# Antibody edits against a bacterial mannose-6-phosphate isomerase-like protein

The target, a bacterial protein similar to mannose-6-phosphate isomerase/mannose-1-phosphate guanylyl transferase: MLSATPMNWRLVMKGDAVTENAIGREPKILHRSDWASHDQLWKGDVQGKDIGTEVTVLFYCTDEIGAGPLWHVHPYDEIFIVRNGNALFTIGDKKIEATAGDILLGPANVPHKYHNVGPGSLETTDIHVSESWIQTDLDDPELMAE

The starting antibody Fv, numbered sequentially along each chain: VH: QVQLLESGAELARPGASVKLSCKASGYTYDDFFIQWVRQRPGQGLEWIGAIRMKTGKTRYSQKFKGKATLTADTSSSTASMQLSSLASEDSAVYYCARGLEVLQYWGQGTSVTVSS VL: DIQMTQSPSSLSASLGGKVTITCKANQDIKTSLAWYQHKPGKGPRLLIYYASRLLSGISSRFSGSGSGRDYSFSISNLEPEDAATYYCLQLYSGRFTFGGGTKLEIK

Structure prediction before any mutation:
Amino acid sequence: MLSATPMNWRLVMKGDAVTENAIGREPKILHRSDWASHDQLWKGDVQGKDIGTEVTVLFYCTDEIGAGPLWHVHPYDEIFIVRNGNALFTIGDKKIEATAGDILLGPANVPHKYHNVGPGSLETTDIHVSESWIQTDLDDPELMAE
Amino acid sequence: QVQLLESGAELARPGASVKLSCKASGYTYDDFFIQWVRQRPGQGLEWIGAIRMKTGKTRYSQKFKGKATLTADTSSSTASMQLSSLASEDSAVYYCARGLEVLQYWGQGTSVTVSS
Amino acid sequence: DIQMTQSPSSLSASLGGKVTITCKANQDIKTSLAWYQHKPGKGPRLLIYYASRLLSGISSRFSGSGSGRDYSFSISNLEPEDAATYYCLQLYSGRFTFGGGTKLEIK
């Protein structure tokens, strides 16, 4: 019998990558009721520090056209995953239309916002490359324009 | 669903001040703006200004600087507009709306009448 | 400042007919335009956003089109409830400016 499947990563033997500096690295599960602010909504967060990892996960939804996170910046990268609906992202000076299944990169120290452009609701899962949610809210240049 | 409830009609004398309120309800804990718009009798819609509820930061139409003062109470999701030094030309219906990129939700309007 | 020139300022039309209203911006607003219906005693009602996108729950008798500086809004198969004032609003800048409005009467 011939296996056509490539081998998975083999267990690394003694001298392996598992060190005492990986303290508290047990598998964890968070049920939706543990992170959601409402059981019917795709909304809430999990900070990495609370589950022993270096990324924070935000869940966002709105059924309001034009609603979304306002102009802000992080000192780390953010990955936006559009779970459902349609959004217009503004990342730095770029405007990017995105739909369900798209993944976007918001680089560290680049201001950004996004909003629901419809039809219907918008749902995202936003991964902050940080154990903590750190955010600086900014004055929106489009609001300040003359 | 978001609803905006505006305060009741106001009667005022010239030179007085009035304070109008706009309470947002529904899923109102997001970071959002409240916009203020007026309509004078027989006139179209005019933008007055905006406030970011989370921070209290404001922006005004040049025409309404010194006339309108916007404030926010984040704990009650209530935005307020004070109109000062009222004159007859300030008689209008005043609307609040929620949003920045698109304005989907609007209040029912508050009538302000300035009479001697 | 972005100026919106809306025309006509008023019009009268028959039941079952069609009307078209226009707005012209003094600069490119890149389809960032909304259309509202406004009736006395009520807040403005959003119908069309981003020039051509129909808000969910709004009748397909309403439509919008345009780009750059030139935008159009139409109502087909006019009904008595369509008697209202209609406004365009530019969404391109946070310093909102409305068109002057179009009062529609159904005769």

All structures here are computer models, and the binding outcomes are predicted from them, not measured.

## The third heavy-chain loop and its neighbors

What happens with heavy-chain Glu101Asp and light-chain Arg95Gln? Glu101 pairs with target Lys113 but lies near its acidic Asp140 and Glu142, while Arg95 pairs with target Glu146. The edits are predicted to be very harmful, leaving no reliable docking. Aspartate may keep the repulsion while falling short of the lysine, and glutamine cannot form a salt bridge.

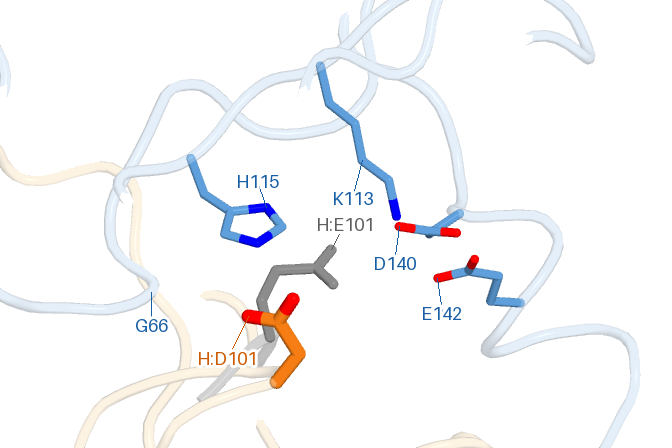
Heavy-chain Glu101Asp, old side chain gray and new orange, with target Lys113, His115, Asp140 and Glu142 in blue. Throughout, dashed lines are the polar contacts of just the one model drawn; the description keeps to bonds found in a majority of the models.

How do heavy-chain Tyr105Asp and light-chain Tyr49Trp fare? Tyr105 rests against target Glu64, and Tyr49 against target Ile65 and Val117. This candidate is also predicted to be very harmful, with no settled placement. Aspartate could repel Glu64, and tryptophan could crowd its neighbors.

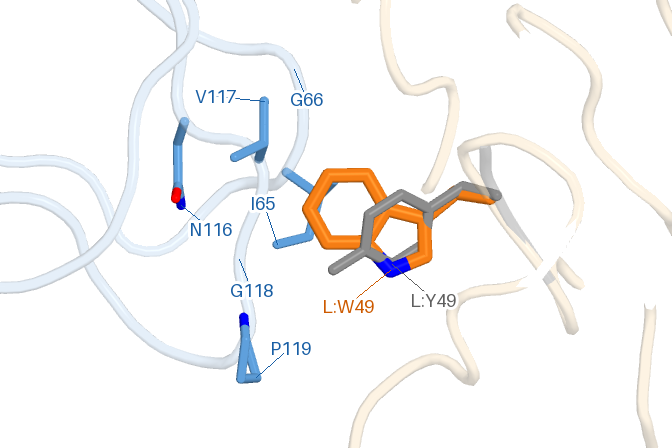
Light-chain Tyr49Trp overlaid on the earlier pose, near target Ile65 and Val117.

What about heavy-chain Arg52Ser, Arg59Lys and Tyr105Gln with light-chain Leu55Val? On the target, Arg52 pairs with Asp137, Arg59 hydrogen-bonds to the Leu143 and Ala145 backbone, Tyr105 touches Glu64, and Leu55 touches Ile65. Together the edits are predicted to be harmful. Lys59 keeps the Leu143 bond, but the other new residues lose steady contact, probably for lack of reach.

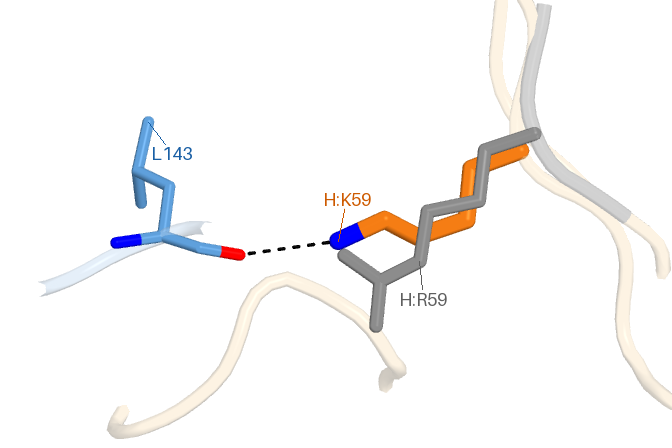
Heavy-chain Arg59Lys beside target Leu143, with the old binder overlaid on the new pose.

What comes of heavy-chain Leu100Ile and Glu101Tyr? Leu100 lies against target Leu143, and Glu101 sits between attractive and repulsive target charges. The pair is predicted to be very helpful, replacing the start as the best design so far. Ile100 still meets Leu143, while Tyr101 hydrogen-bonds to target Lys113 and rests on His115. Keeping those partners without a negative charge is a likely benefit, though neither edit is tested alone.

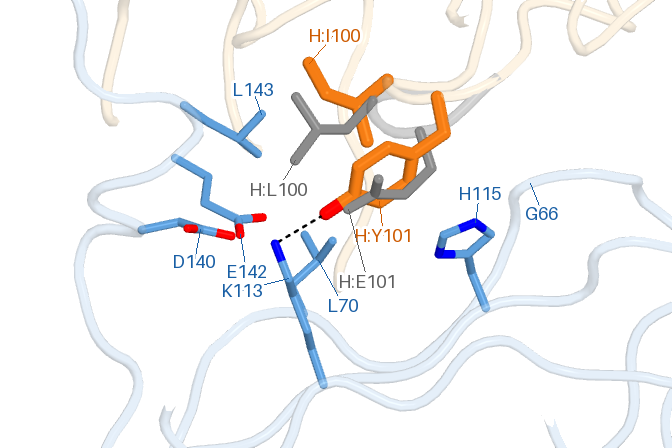
Heavy-chain Glu101Tyr and Leu100Ile among target Lys113, His115, Asp140, Glu142 and Leu143.

How does that design take heavy-chain Arg98Leu, Ile100Pro, Val102Ile and Gln104Phe? The old residues meet target Glu64, Leu143, Ile65 with Gly66, and the Ile65 backbone, respectively. The set is predicted to be very harmful, and the model finds no dependable pose. Arg98's salt bridge and Gln104's hydrogen bond become impossible, and proline may distort the loop.

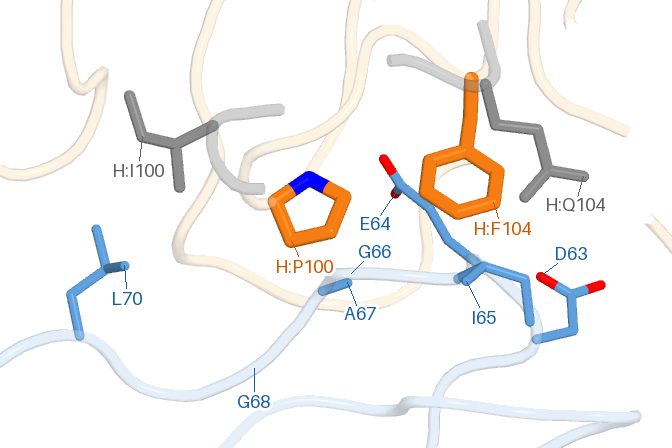
Heavy-chain Gln104Phe and Ile100Pro overlaid on the earlier pose, near target Glu64, Ile65 and Leu70.

## Contacts across both chains

What follows from heavy-chain Tyr29Phe and Lys54Gly with light-chain Tyr49Ala and Arg95Tyr? On the target, Tyr29 touches Tyr60, Lys54 pairs with Asp137, Tyr49 meets Ile65 and the Val117 backbone, and Arg95 now only grazes Ala145 and Glu146. This combination is predicted to be very harmful. Phe29 shifts to target Lys43, Gly54 loses contact, and Ala49 and Tyr95 contribute little. The lost salt bridge and thinner packing probably both matter.

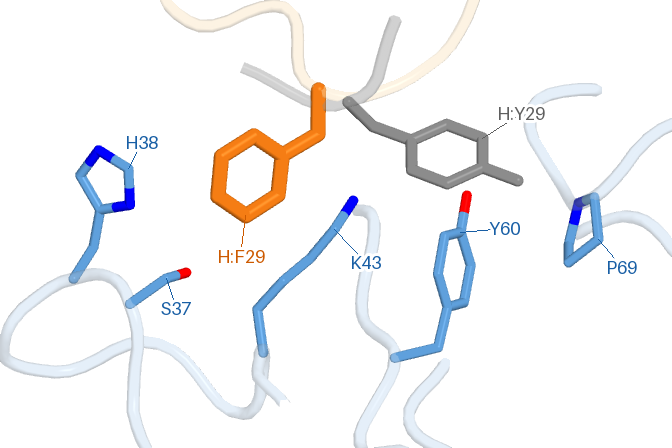
Heavy-chain Tyr29Phe near target Lys43, Tyr60 and Pro69.

What do heavy-chain Phe33Trp and Arg59Gln do alongside light-chain Arg53Glu? Phe33 touches target Leu70, Arg59 meets target residues 143 to 145, and Arg53 bonds to the target's Val117 backbone. The edits are predicted to be helpful and join the best design so far. Trp33 spans target Leu70 and Leu143, Gln59 keeps the Leu143 backbone bond, and Glu53 has no steady partner. The larger ring's hydrophobic coverage may outweigh the losses.

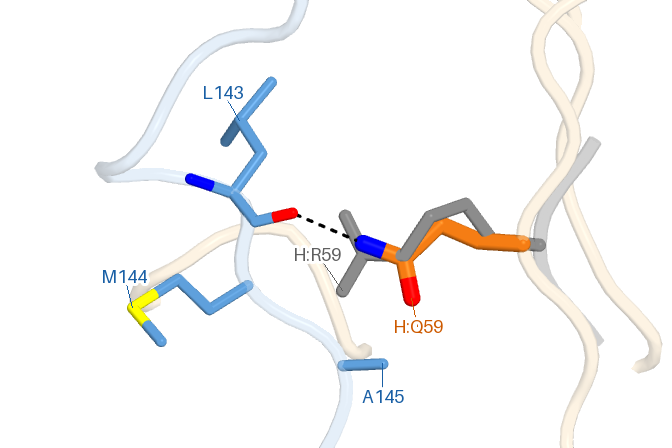
Heavy-chain Arg59Gln beside target Leu143, Met144 and Ala145.

Where do heavy-chain Tyr27Gln, Arg52Lys, Val102His and Gln104Tyr lead? On the target, Tyr27 touches His38 and Leu41, Arg52 engages Leu70, Asp137 and Leu138, and Val102 and Gln104 meet Ile65. They are predicted to be very harmful, with the docking left uncertain. Rings may crowd Ile65, and lysine may not reproduce arginine's hydrogen bonds.

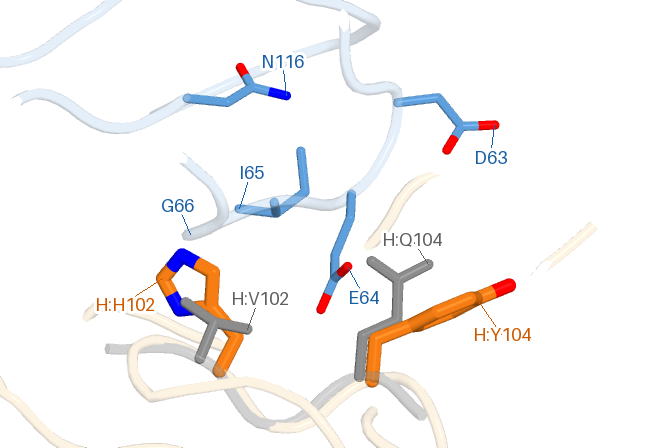
Heavy-chain Val102His and Gln104Tyr overlaid on the earlier pose, near target Glu64, Ile65 and Gly66.

What is the effect of heavy-chain Asp31Asn with light-chain Ser93Thr and Gly94Phe? Asp31 touches target Leu70 near the like-charged Asp137, while Ser93 and Gly94 brush target Leu143. The candidate is predicted to be very harmful. Thr93 gains a bond to the target's Glu142 backbone and Phe94 reaches Leu143, but Asn31 loosens from Leu70 and heavy-chain Trp33 loses Leu143. Phenylalanine may displace the tryptophan.

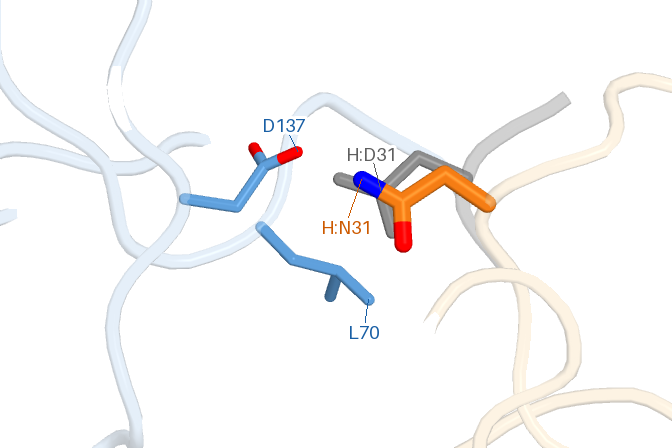
Heavy-chain Asp31Asn beside target Leu70 and Asp137.

## Around the first and second heavy-chain loops

How do heavy-chain Asp31Tyr, Lys54Tyr and Ile100Leu compare? The old residues contact target Leu70, Asp137 and Leu143, respectively. Jointly the edits are predicted to be very harmful. Leu100 retains Leu143 and heavy-chain Lys65 gains a salt bridge to target Glu146, but both tyrosines only skim their partners. Losing Lys54's charge pairing is a plausible cause.

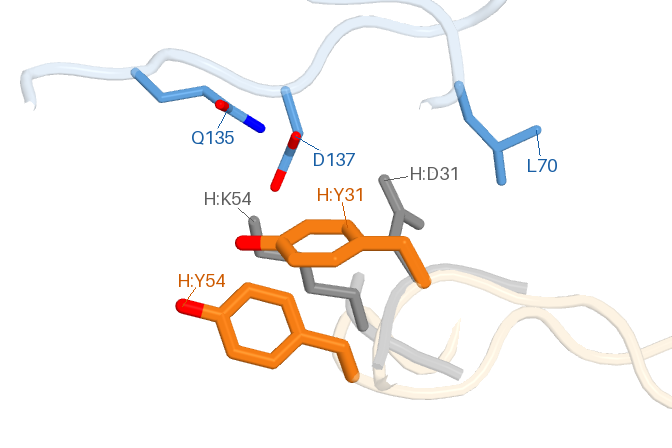
Heavy-chain Asp31Tyr and Lys54Tyr near target Leu70, Gln135 and Asp137.

What about heavy-chain Tyr29Ile and Ile100Tyr? Tyr29 lies against target Tyr60 and Pro69, and Ile100 against target Leu143. These edits are predicted to be harmful. Ile29 merely brushes target Lys43, while Tyr100 still meets Leu143. Lost packing at 29 or extra bulk at 100 could be responsible.

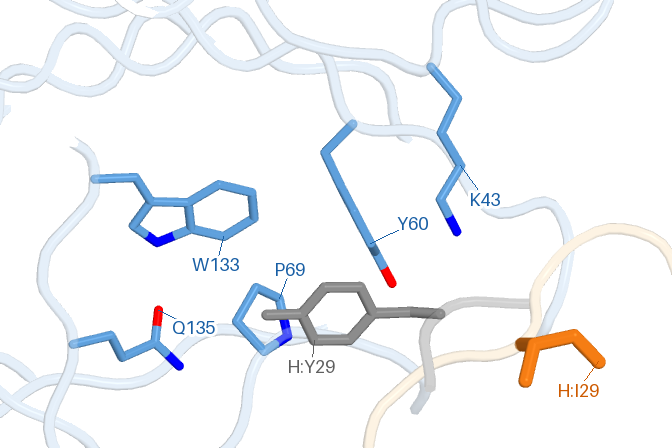
Heavy-chain Tyr29Ile near target Lys43, Tyr60 and Pro69.

What do heavy-chain Tyr27Asn and Lys54Asp bring? Tyr27 rests on target His38 and Leu41, and Lys54 pairs with target Asp137. The pair is predicted to be harmful. Asn27 hardly reaches target Thr62 and Asp63, Asp54 loses contact, and heavy-chain Arg52 loses its own bridge to Asp137. Charge repulsion probably unsettles this patch.

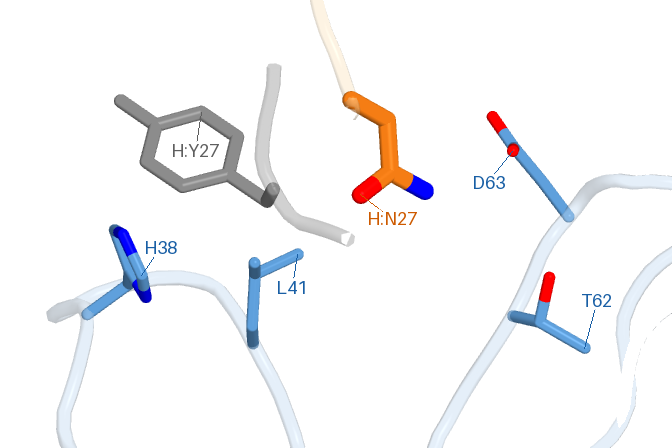
Heavy-chain Tyr27Asn near target His38, Leu41, Thr62 and Asp63.

What happens under heavy-chain Lys54Val and Tyr101Ser with light-chain Leu55Asp? On the target, Lys54 engages Asp137, Tyr101 meets Lys113 and His115, and Leu55 grazes Ile65. The change is predicted to be very harmful, and no trustworthy pose emerges. Valine offers no charge, and serine, though neutral like tyrosine, is probably too short.

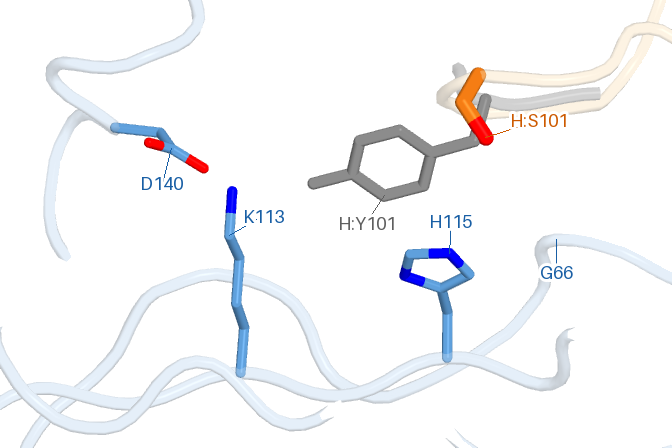
Heavy-chain Tyr101Ser overlaid on the earlier pose, near target Lys113, His115 and Asp140.

How do heavy-chain Tyr27Asp, Tyr29Glu and Thr55Ile fare with light-chain Gly94Ser? On the target, Tyr27 covers His38 and Leu41, Tyr29 covers Tyr60 and Pro69, Thr55 touches Asp137, and Gly94 brushes Leu143. The group is predicted to be helpful and is carried forward. Asp27 forms a salt bridge with target Lys43, which Glu29 grazes, while Ile55 stays against Asp137 and Ser94 settles on Leu143. Acids near the lysine may compensate for the lost rings, though no edit is isolated.

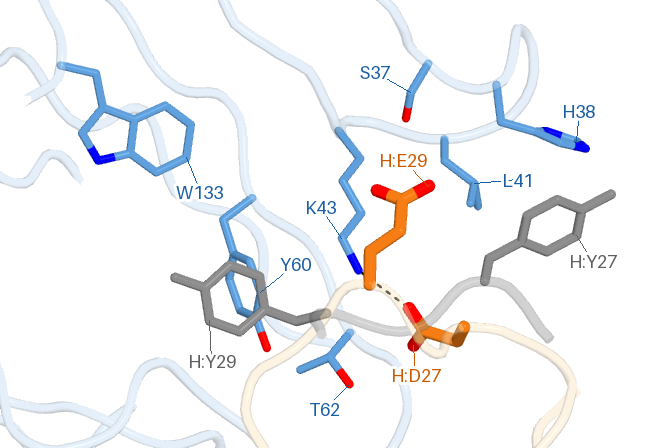
Heavy-chain Tyr29Glu and Tyr27Asp near target His38, Leu41, Lys43 and Tyr60.

## What the target wants

That candidate is the best overall, with a confidently modelled interface and much better predicted binding than the start: VH: QVQLLESGAELARPGASVKLSCKASGDTEDDFWIQWVRQRPGQGLEWIGAIRMKIGKTQYSQKFKGKATLTADTSSSTASMQLSSLASEDSAVYYCARGIYVLQYWGQGTSVTVSS VL: DIQMTQSPSSLSASLGGKVTITCKANQDIKTSLAWYQHKPGKGPRLLIYYASELLSGISSRFSGSGSGRDYSFSISNLEPEDAATYYCLQLYSSRFTFGGGTKLEIK

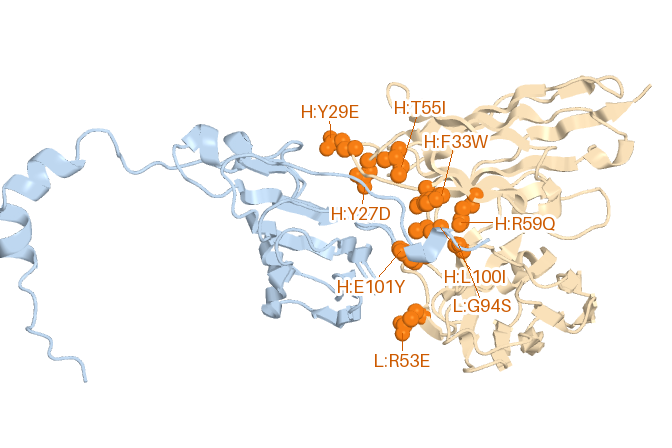
The final complex, target pale blue and binder pale orange, with side chains that differ from the start as orange spheres.

The predictions favor matched charges: heavy-chain Arg52 and Lys54 at target Asp137, Lys57 at Asp139, Arg98 at Glu64, and Asp27 and Asp30 at Lys43. They favor heavy-chain Trp33 and Ile100 on the target's Leu70 and Leu143 patch, with a small residue at light-chain 94. At heavy-chain 101, they prefer a long, neutral hydrogen-bonding ring against target Lys113 and His115.

Around target Glu64, Ile65 and Val117, they support keeping heavy-chain Val102, Gln104 and Tyr105 and light-chain Tyr49 and Tyr50. They disfavor losing the positive charge at heavy-chain 54, an acid or short side chain at 101, and added bulk beside target Ile65. Because every candidate combines edits, each of these preferences is an inference.